# Nanobody mutations against 6-carboxy-5,6,7,8-tetrahydropterin synthase

The target is 6-carboxy-5,6,7,8-tetrahydropterin synthase from a Deltaproteobacteria bacterium.

Target sequence: MFTVYKERIFSAAHQVLEPDGTLEPVHGHNWRLKVHVSARGLDQRAMVIDFHHLDRVMTEVLSPFEGRLLNDVPPFHDTSPTAENVARHLFETIARRIDDDRVRVRRVELWETEDACAIFERPPSGIES

Starting nanobody, numbered sequentially: QVQLVESGGGLVQAGDSLRLACAASGIIDSILSLGWFRQAPGKEREYIARISLETGYKYYADSVKGRYTISRDNAKNTAYLQMNSLKPEDTANYYCAALVSEYSSGEFYFIDYWGQGTQVTVSS

A model of the two together, with the target as the first chain:
Amino acid sequence: MFTVYKERIFSAAHQVLEPDGTLEPVHGHNWRLKVHVSARGLDQRAMVIDFHHLDRVMTEVLSPFEGRLLNDVPPFHDTSPTAENVARHLFETIARRIDDDRVRVRRVELWETEDACAIFERPPSGIES
Amino acid sequence: QVQLVESGGGLVQAGDSLRLACAASGIIDSILSLGWFRQAPGKEREYIARISLETGYKYYADSVKGRYTISRDNAKNTAYLQMNSLKPEDTANYYCAALVSEYSSGEFYFIDYWGQGTQVTVSS
Repeated sequence: MFTVYKERIFSAAHQVLEPDGTLEPVHGHNWRLKVHVSARGLDQRAMVIDFHHLDRVMTEVLSPFEGRLLNDVPPFHDTSPTAENVARHLFETIARRIDDDRVRVRRVELWETEDACAIFERPPSGIES
Repeated sequence: QVQLVESGGGLVQAGDSLRLACAASGIIDSILSLGWFRQAPGKEREYIARISLETGYKYYADSVKGRYTISRDNAKNTAYLQMNSLKPEDTANYYCAALVSEYSSGEFYFIDYWGQGTQVTVSS
């Protein structure tokens, strides 16, 4: 099985919604997104996926968030925009554009800071959700 | 730059209402949200409400939910905090804050601007 990835940085602010009813400060970050794409076989160009195509999909998916307050972008008005929830949302949105019979998005890594990362990934083969 | 001017503070009786205003001026097109904090003597600053200027989405701390209402007048670039059923524990210095997104050299970055505060005192 082959796996490739692309990284993108995007700038966005968020306010985490606390279950204890307090408001946390709004914080801005330079988020780092890494998207892993896998295939068991290569295409006619000997690739998992064209890196330019993956880059374009990532750009399109990230554009609604750039320079924005994540809480203003669906679904994060009612769903707390934690790194975990954002990573899951980005995984699902990118997978809808990328996935086919041969190619699958396997994993999203979302770095809030240099040392804080949330990962959302597809279960190993033979384990269904 | 963004400047924030608060108004509407004062001395009131328990159970009374009061309306605070926060007028924004300067480079206002980049303001994402206006919010209110309060700080009582000897306590940490508490974030109590905010409103997103693009969407009008509102957020409240549970300590004030149901008693306070945040609103906006985009024509005046002003946020309001309507405070009802005031209690002595609402006595605090109330600060307006603006979150600003600026685009420079191909990147976004975020800056907080603060007002000077307005005192609210609730007597029993």

All structures here are computed, and each outcome comes from comparing predicted interfaces rather than from measurement.

## Trial 1: E54R/L99F/E107R

Relative to the starting nanobody, predicted binding improves with E54R/L99F/E107R. In CDR3, L99 packs against target V26, and the larger F99 also reaches A13. Position 107 has no steady contact before or after. In CDR2, E54R replaces a salt bridge to target R68 with two nearby positive charges, while binder T55 loses its hydrogen bond to target D72 and Y57 stops packing there. The added nonpolar contact at 99 may outweigh these costs, but no mutation can be credited individually. All three enter the working design.

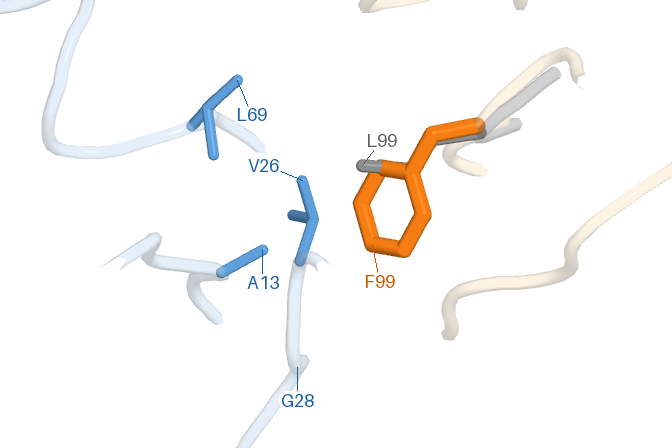
L99F beside target A13, V26, G28 and L69, with the old side chain gray, the new one orange and target residues blue. In every panel, a dashed line is a polar contact in that particular model; a bond that most other predictions lack is treated as absent in the text.

## Trial 2: Y57L

The computed call for Y57L is that binding stays about flat. Leucine at this CDR2 position packs against target H77 as tyrosine does, and binder T55 regains its hydrogen bond to D72. An aromatic ring seems unnecessary for contacting H77. The working design keeps Y57.

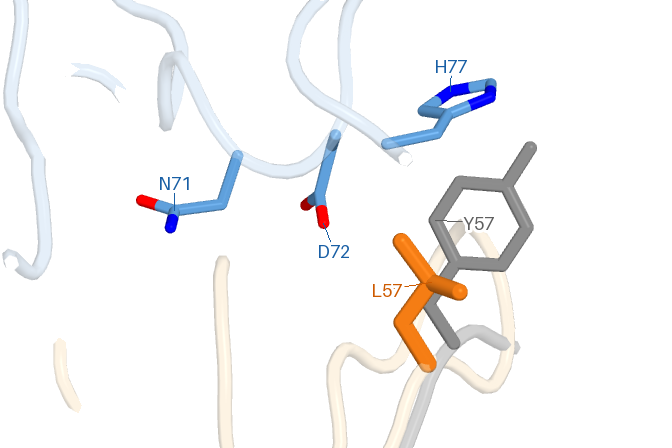
Y57L with target N71, D72 and H77.

## Trial 3: F110L

F110L appears highly detrimental to predicted binding. F110, in CDR3, lies against target strand residues S11, A12, A13 and G28, and loop residue G67. Such small residues leave a surface that a broad, flat ring can cover, and leucine probably covers too little of it. The variant cannot be placed on the target with confidence, and F110 stays.

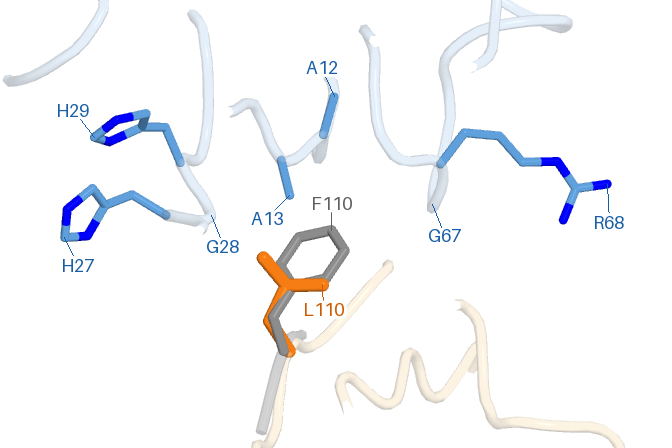
F110L, laid onto the earlier pose, near target A12, A13, G28 and G67.

## Trial 4: R54Q/Y57N/F108D

Within the binder, R54Q/Y57N/F108D sharply decreases predicted affinity. In the working design, R54 sits near target R68, Y57 touches H77, and CDR3 residue F108 packs on E66 and G67 while its backbone hydrogen-bonds to S11. No reliable complex emerges for the variant. Replacing a ring with a negative charge near E66 is a plausible cause, though the CDR2 mutations may contribute. None is kept.

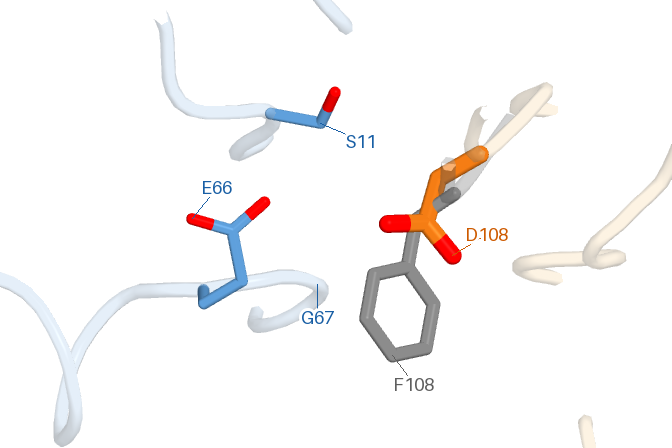
F108D with target S11, E66 and G67.

## Trial 5: R50L

The prediction flags R50L for a large affinity loss. R50, in CDR2, hydrogen-bonds to target Q15 and packs against both Q15 and V26. Leucine only grazes them. It is shorter and has no side-chain donor, so this site likely needs arginine's reach and polar tip. R50 is retained.

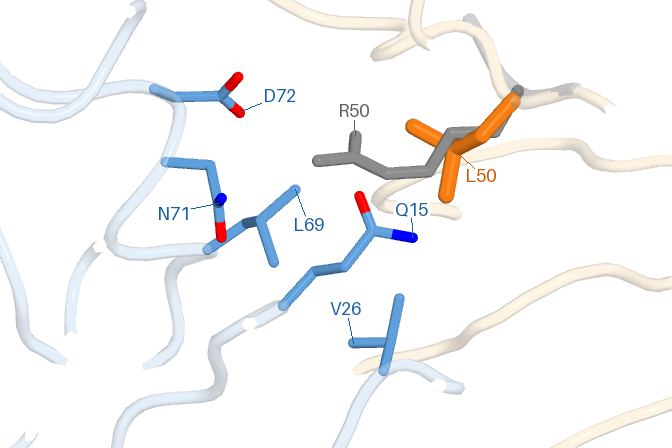
R50L with target Q15, V26, L69, N71 and D72.

## Trial 6: Y57R

With Y57R, modelled binding improves on the working design. Arginine preserves the packing against target H77 and adds a hydrogen bond to that residue's backbone, which probably explains the gain. A positive charge may also suit this helical region, which includes D72 and D78, although no salt bridge is seen. R57 joins the working design.

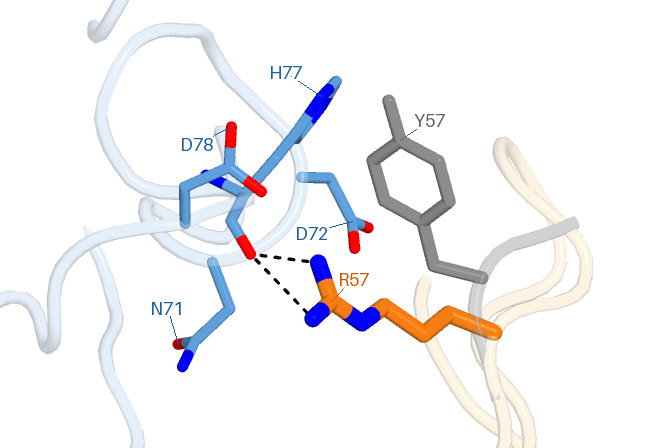
Y57R with target N71, D72, H77 and D78.

## Trial 7: S101A

For S101A, predicted binding is far down. The CDR3 serine hydrogen-bonds to the backbone of target G67, and alanine lacks the hydroxyl needed to do so. The model no longer settles on a trustworthy pose, suggesting that this small polar contact anchors CDR3 to the target loop. S101 stays.

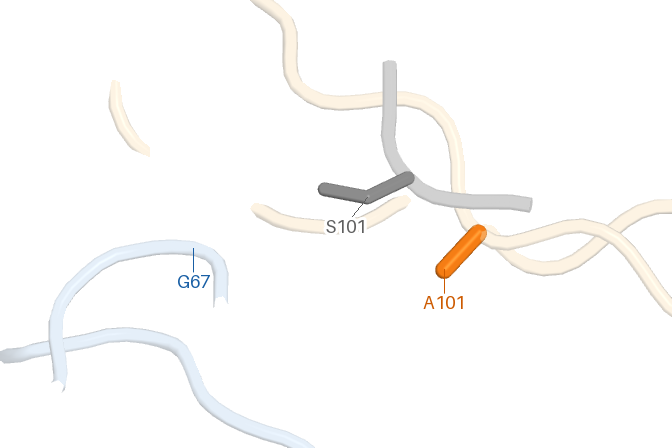
S101A beside target G67.

## Trial 8: S52D/F99H/S101D

S52D/F99H/S101D looks very damaging to computed binding. The binder's placement becomes uncertain, so only the old contacts offer clues. S52, in CDR2, hydrogen-bonds to target D72, which would tend to repel an aspartate. H99 offers a more polar ring to A13 and V26, and D101 lacks the hydroxyl that bonds to G67. Any of these could be responsible, and all are discarded.

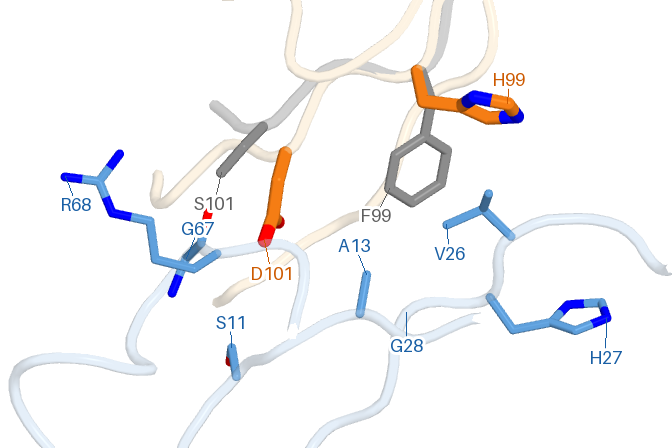
F99H and S101D, laid onto the earlier pose, near target A13, V26 and G67.

## Trial 9: R54E/S101A/I111A

R54E/S101A/I111A greatly lowers the binder's expected affinity. R54E restores the charge that originally paired with target R68, and I111 in CDR3 has no steady contact to lose, yet no dependable pose results. S101A, which removes the bond to G67, causes a large drop alone and could account for this one. Little can be inferred about the other mutations, and the working design is unchanged.

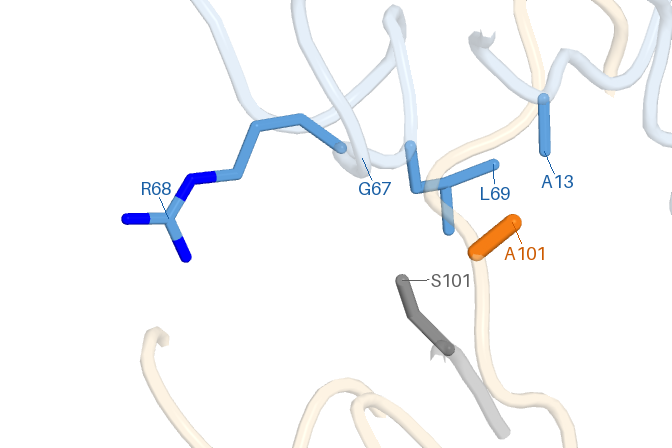
S101A, laid onto the earlier pose, near target A13, G67, R68 and L69.

## Trial 10: R57I

R57I is flagged for a steep loss of predicted affinity. The packing and hydrogen bond at target H77 give way to glancing contact with N71, D72 and H77, and binder R50 no longer packs on V26. Since leucine matches tyrosine here, losing the hydrogen bond is unlikely to be the whole explanation. Isoleucine branches closer to the backbone and may fit poorly or shift CDR2. R57 remains.

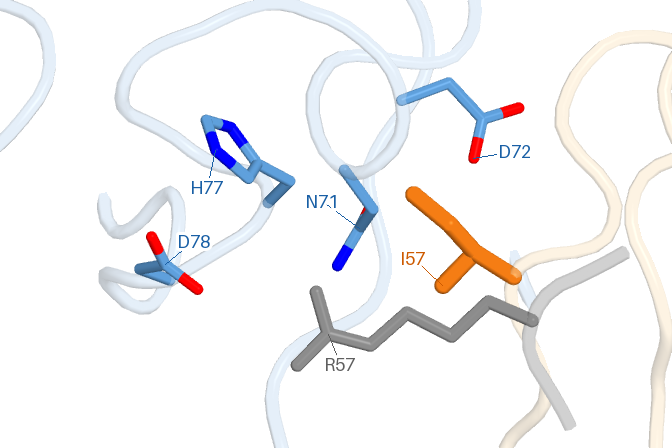
R57I with target N71, D72, H77 and D78.

## Trial 11: L34M/R54P/F99L

Against the working design, computed binding deteriorates greatly with L34M/R54P/F99L. Position 34, in CDR1, has no steady contact either way. P54 removes the like charge near target R68 but scarcely touches D72, and L99 keeps V26 while losing A13. In the framework, Y47 loses its packing on target E24 and P25, and D62 its backbone hydrogen bond to G21. These distant losses suggest that the binder shifts, perhaps because proline constrains CDR2, but the cause is not isolated. The mutations are dropped.

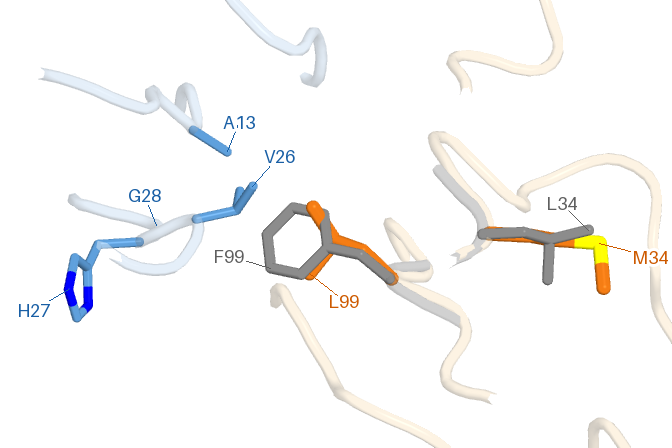
F99L and L34M with target A13, V26, H27 and G28.

## Trial 12: L32Y/R57G/F99Y

The modelled call for L32Y/R57G/F99Y is that binding falls a long way. L32, in CDR1, only brushes target G67, R68, L69 and D72, and tyrosine might crowd that space. G57 removes the side chain that engages H77, while Y99 brings a hydroxyl to the nonpolar contact with A13 and V26. With no convincing pose, these explanations remain tentative. None of the mutations is carried forward.

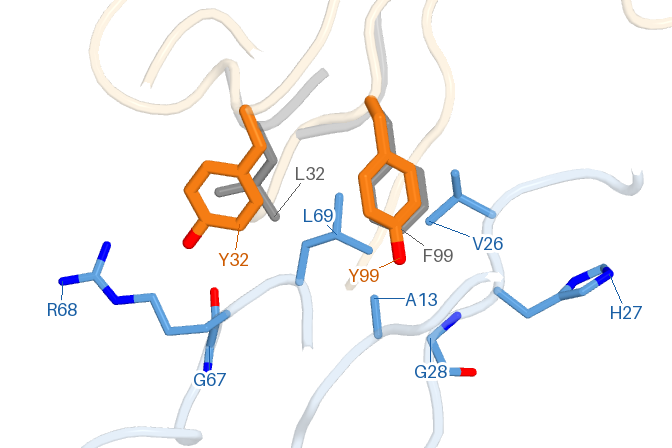
L32Y and F99Y, laid onto the earlier pose, near target A13, V26, G67, R68 and L69.

## Trial 13: D112Y

D112Y appears beneficial to predicted binding. D112, in CDR3, makes no steady target contact, whereas tyrosine hydrogen-bonds to the backbone of target V26. Framework residue F37 also begins to pack on P25. The longer side chain seems to extend the interface along this target loop without displacing an existing contact. Y112 enters the working design.

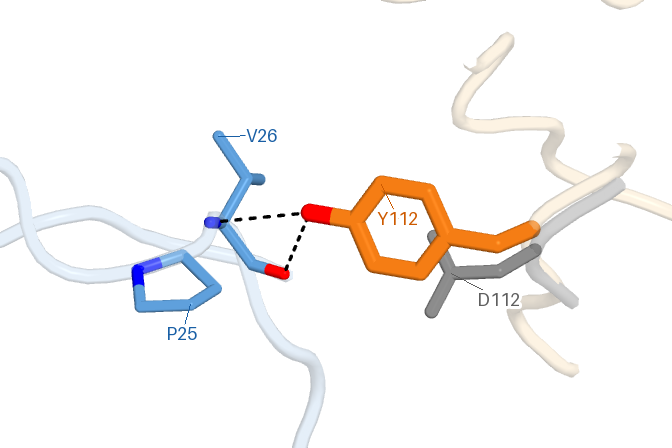
D112Y with target P25 and V26.

## Trial 14: S52R/R54Q/F99H

S52R/R54Q/F99H strongly reduces the affinity computed for the binder, whose position becomes unreliable. Arginine at 52 complements target D72 in charge but may be too bulky where serine forms a hydrogen bond. Q54 removes the like charge near R68, and H99 changes the ring that now packs on A13, V26 and H27. Their separate effects are unresolved, and the working design stands.

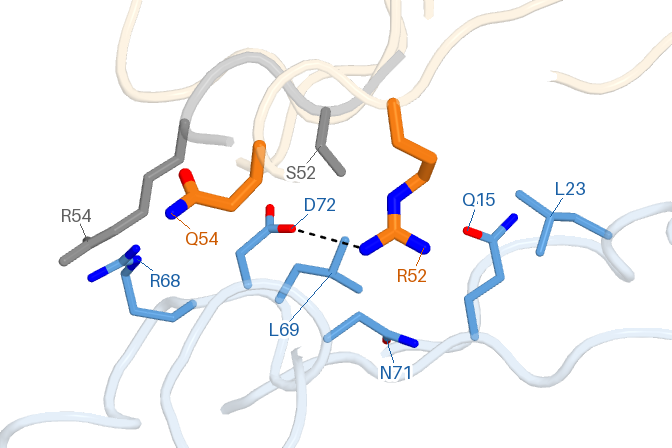
S52R and R54Q with target Q15, R68, N71 and D72.

## Trial 15: F110E

The flag on F110E is a major predicted affinity loss. Glutamate replaces the ring covering target S11, A12, A13, G28 and G67, and no credible pose remains. Burying a charge on this largely nonpolar patch is probably costly. Together with F110L, the result suggests a need for both a hydrophobic side chain and a broad face. F110 is kept.

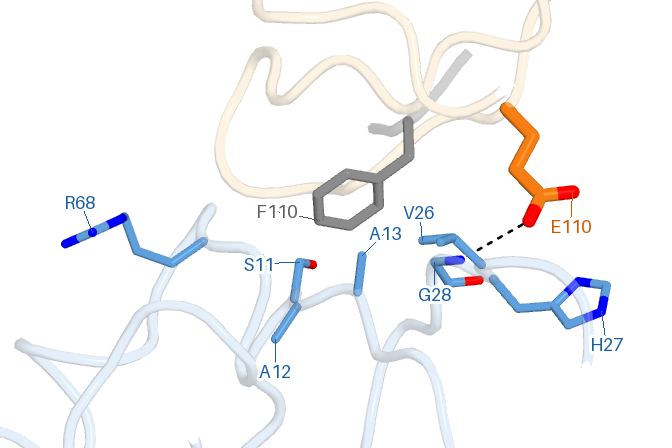
F110E with target S11, A12, A13 and G28.

## The resulting design

The best design comes from trial 13 and carries E54R/Y57R/L99F/E107R/D112Y. Its modelled interface is confident, and its predicted binding is far better than that of the starting nanobody.

Final sequence: QVQLVESGGGLVQAGDSLRLACAASGIIDSILSLGWFRQAPGKEREYIARISLRTGRKYYADSVKGRYTISRDNAKNTAYLQMNSLKPEDTANYYCAAFVSEYSSGRFYFIYYWGQGTQVTVSS

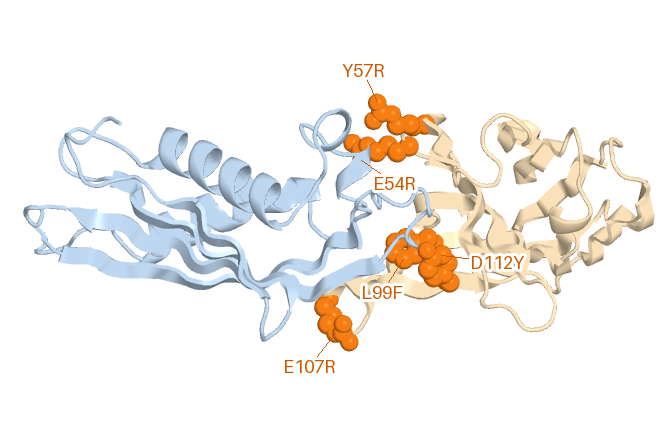
The final complex, with the target pale blue, the binder pale orange and side chains that differ from the start shown as orange spheres.

## What the target wants

The predictions favor aromatic CDR3 side chains over the target's strands and adjoining loops. Binder F110, covering S11, A12, A13, G28 and G67, has the clearest support. F99 and F108 pack alongside it, though neither is tested alone.

They also favor well-placed hydrogen bonds from the binder: R50 to target Q15, and S101, R57 and Y112 to the backbones of G67, H77 and V26, respectively. This calls for long polar side chains at 50 and 57, a small hydroxyl at 101 and a far-reaching one at 112. Binder S52 at target D72, and framework F37, Y47 and D62 along the loop from G21 to P25, also contribute contacts, with less evidence about what they require. R54 and R107 are carried along without any demonstrated benefit of their own.

The predictions argue against shrinking or charging F110, removing the polar groups of R50 or S101, and placing isoleucine at 57. More tentatively, they disfavor acidic side chains facing target E66 or D72.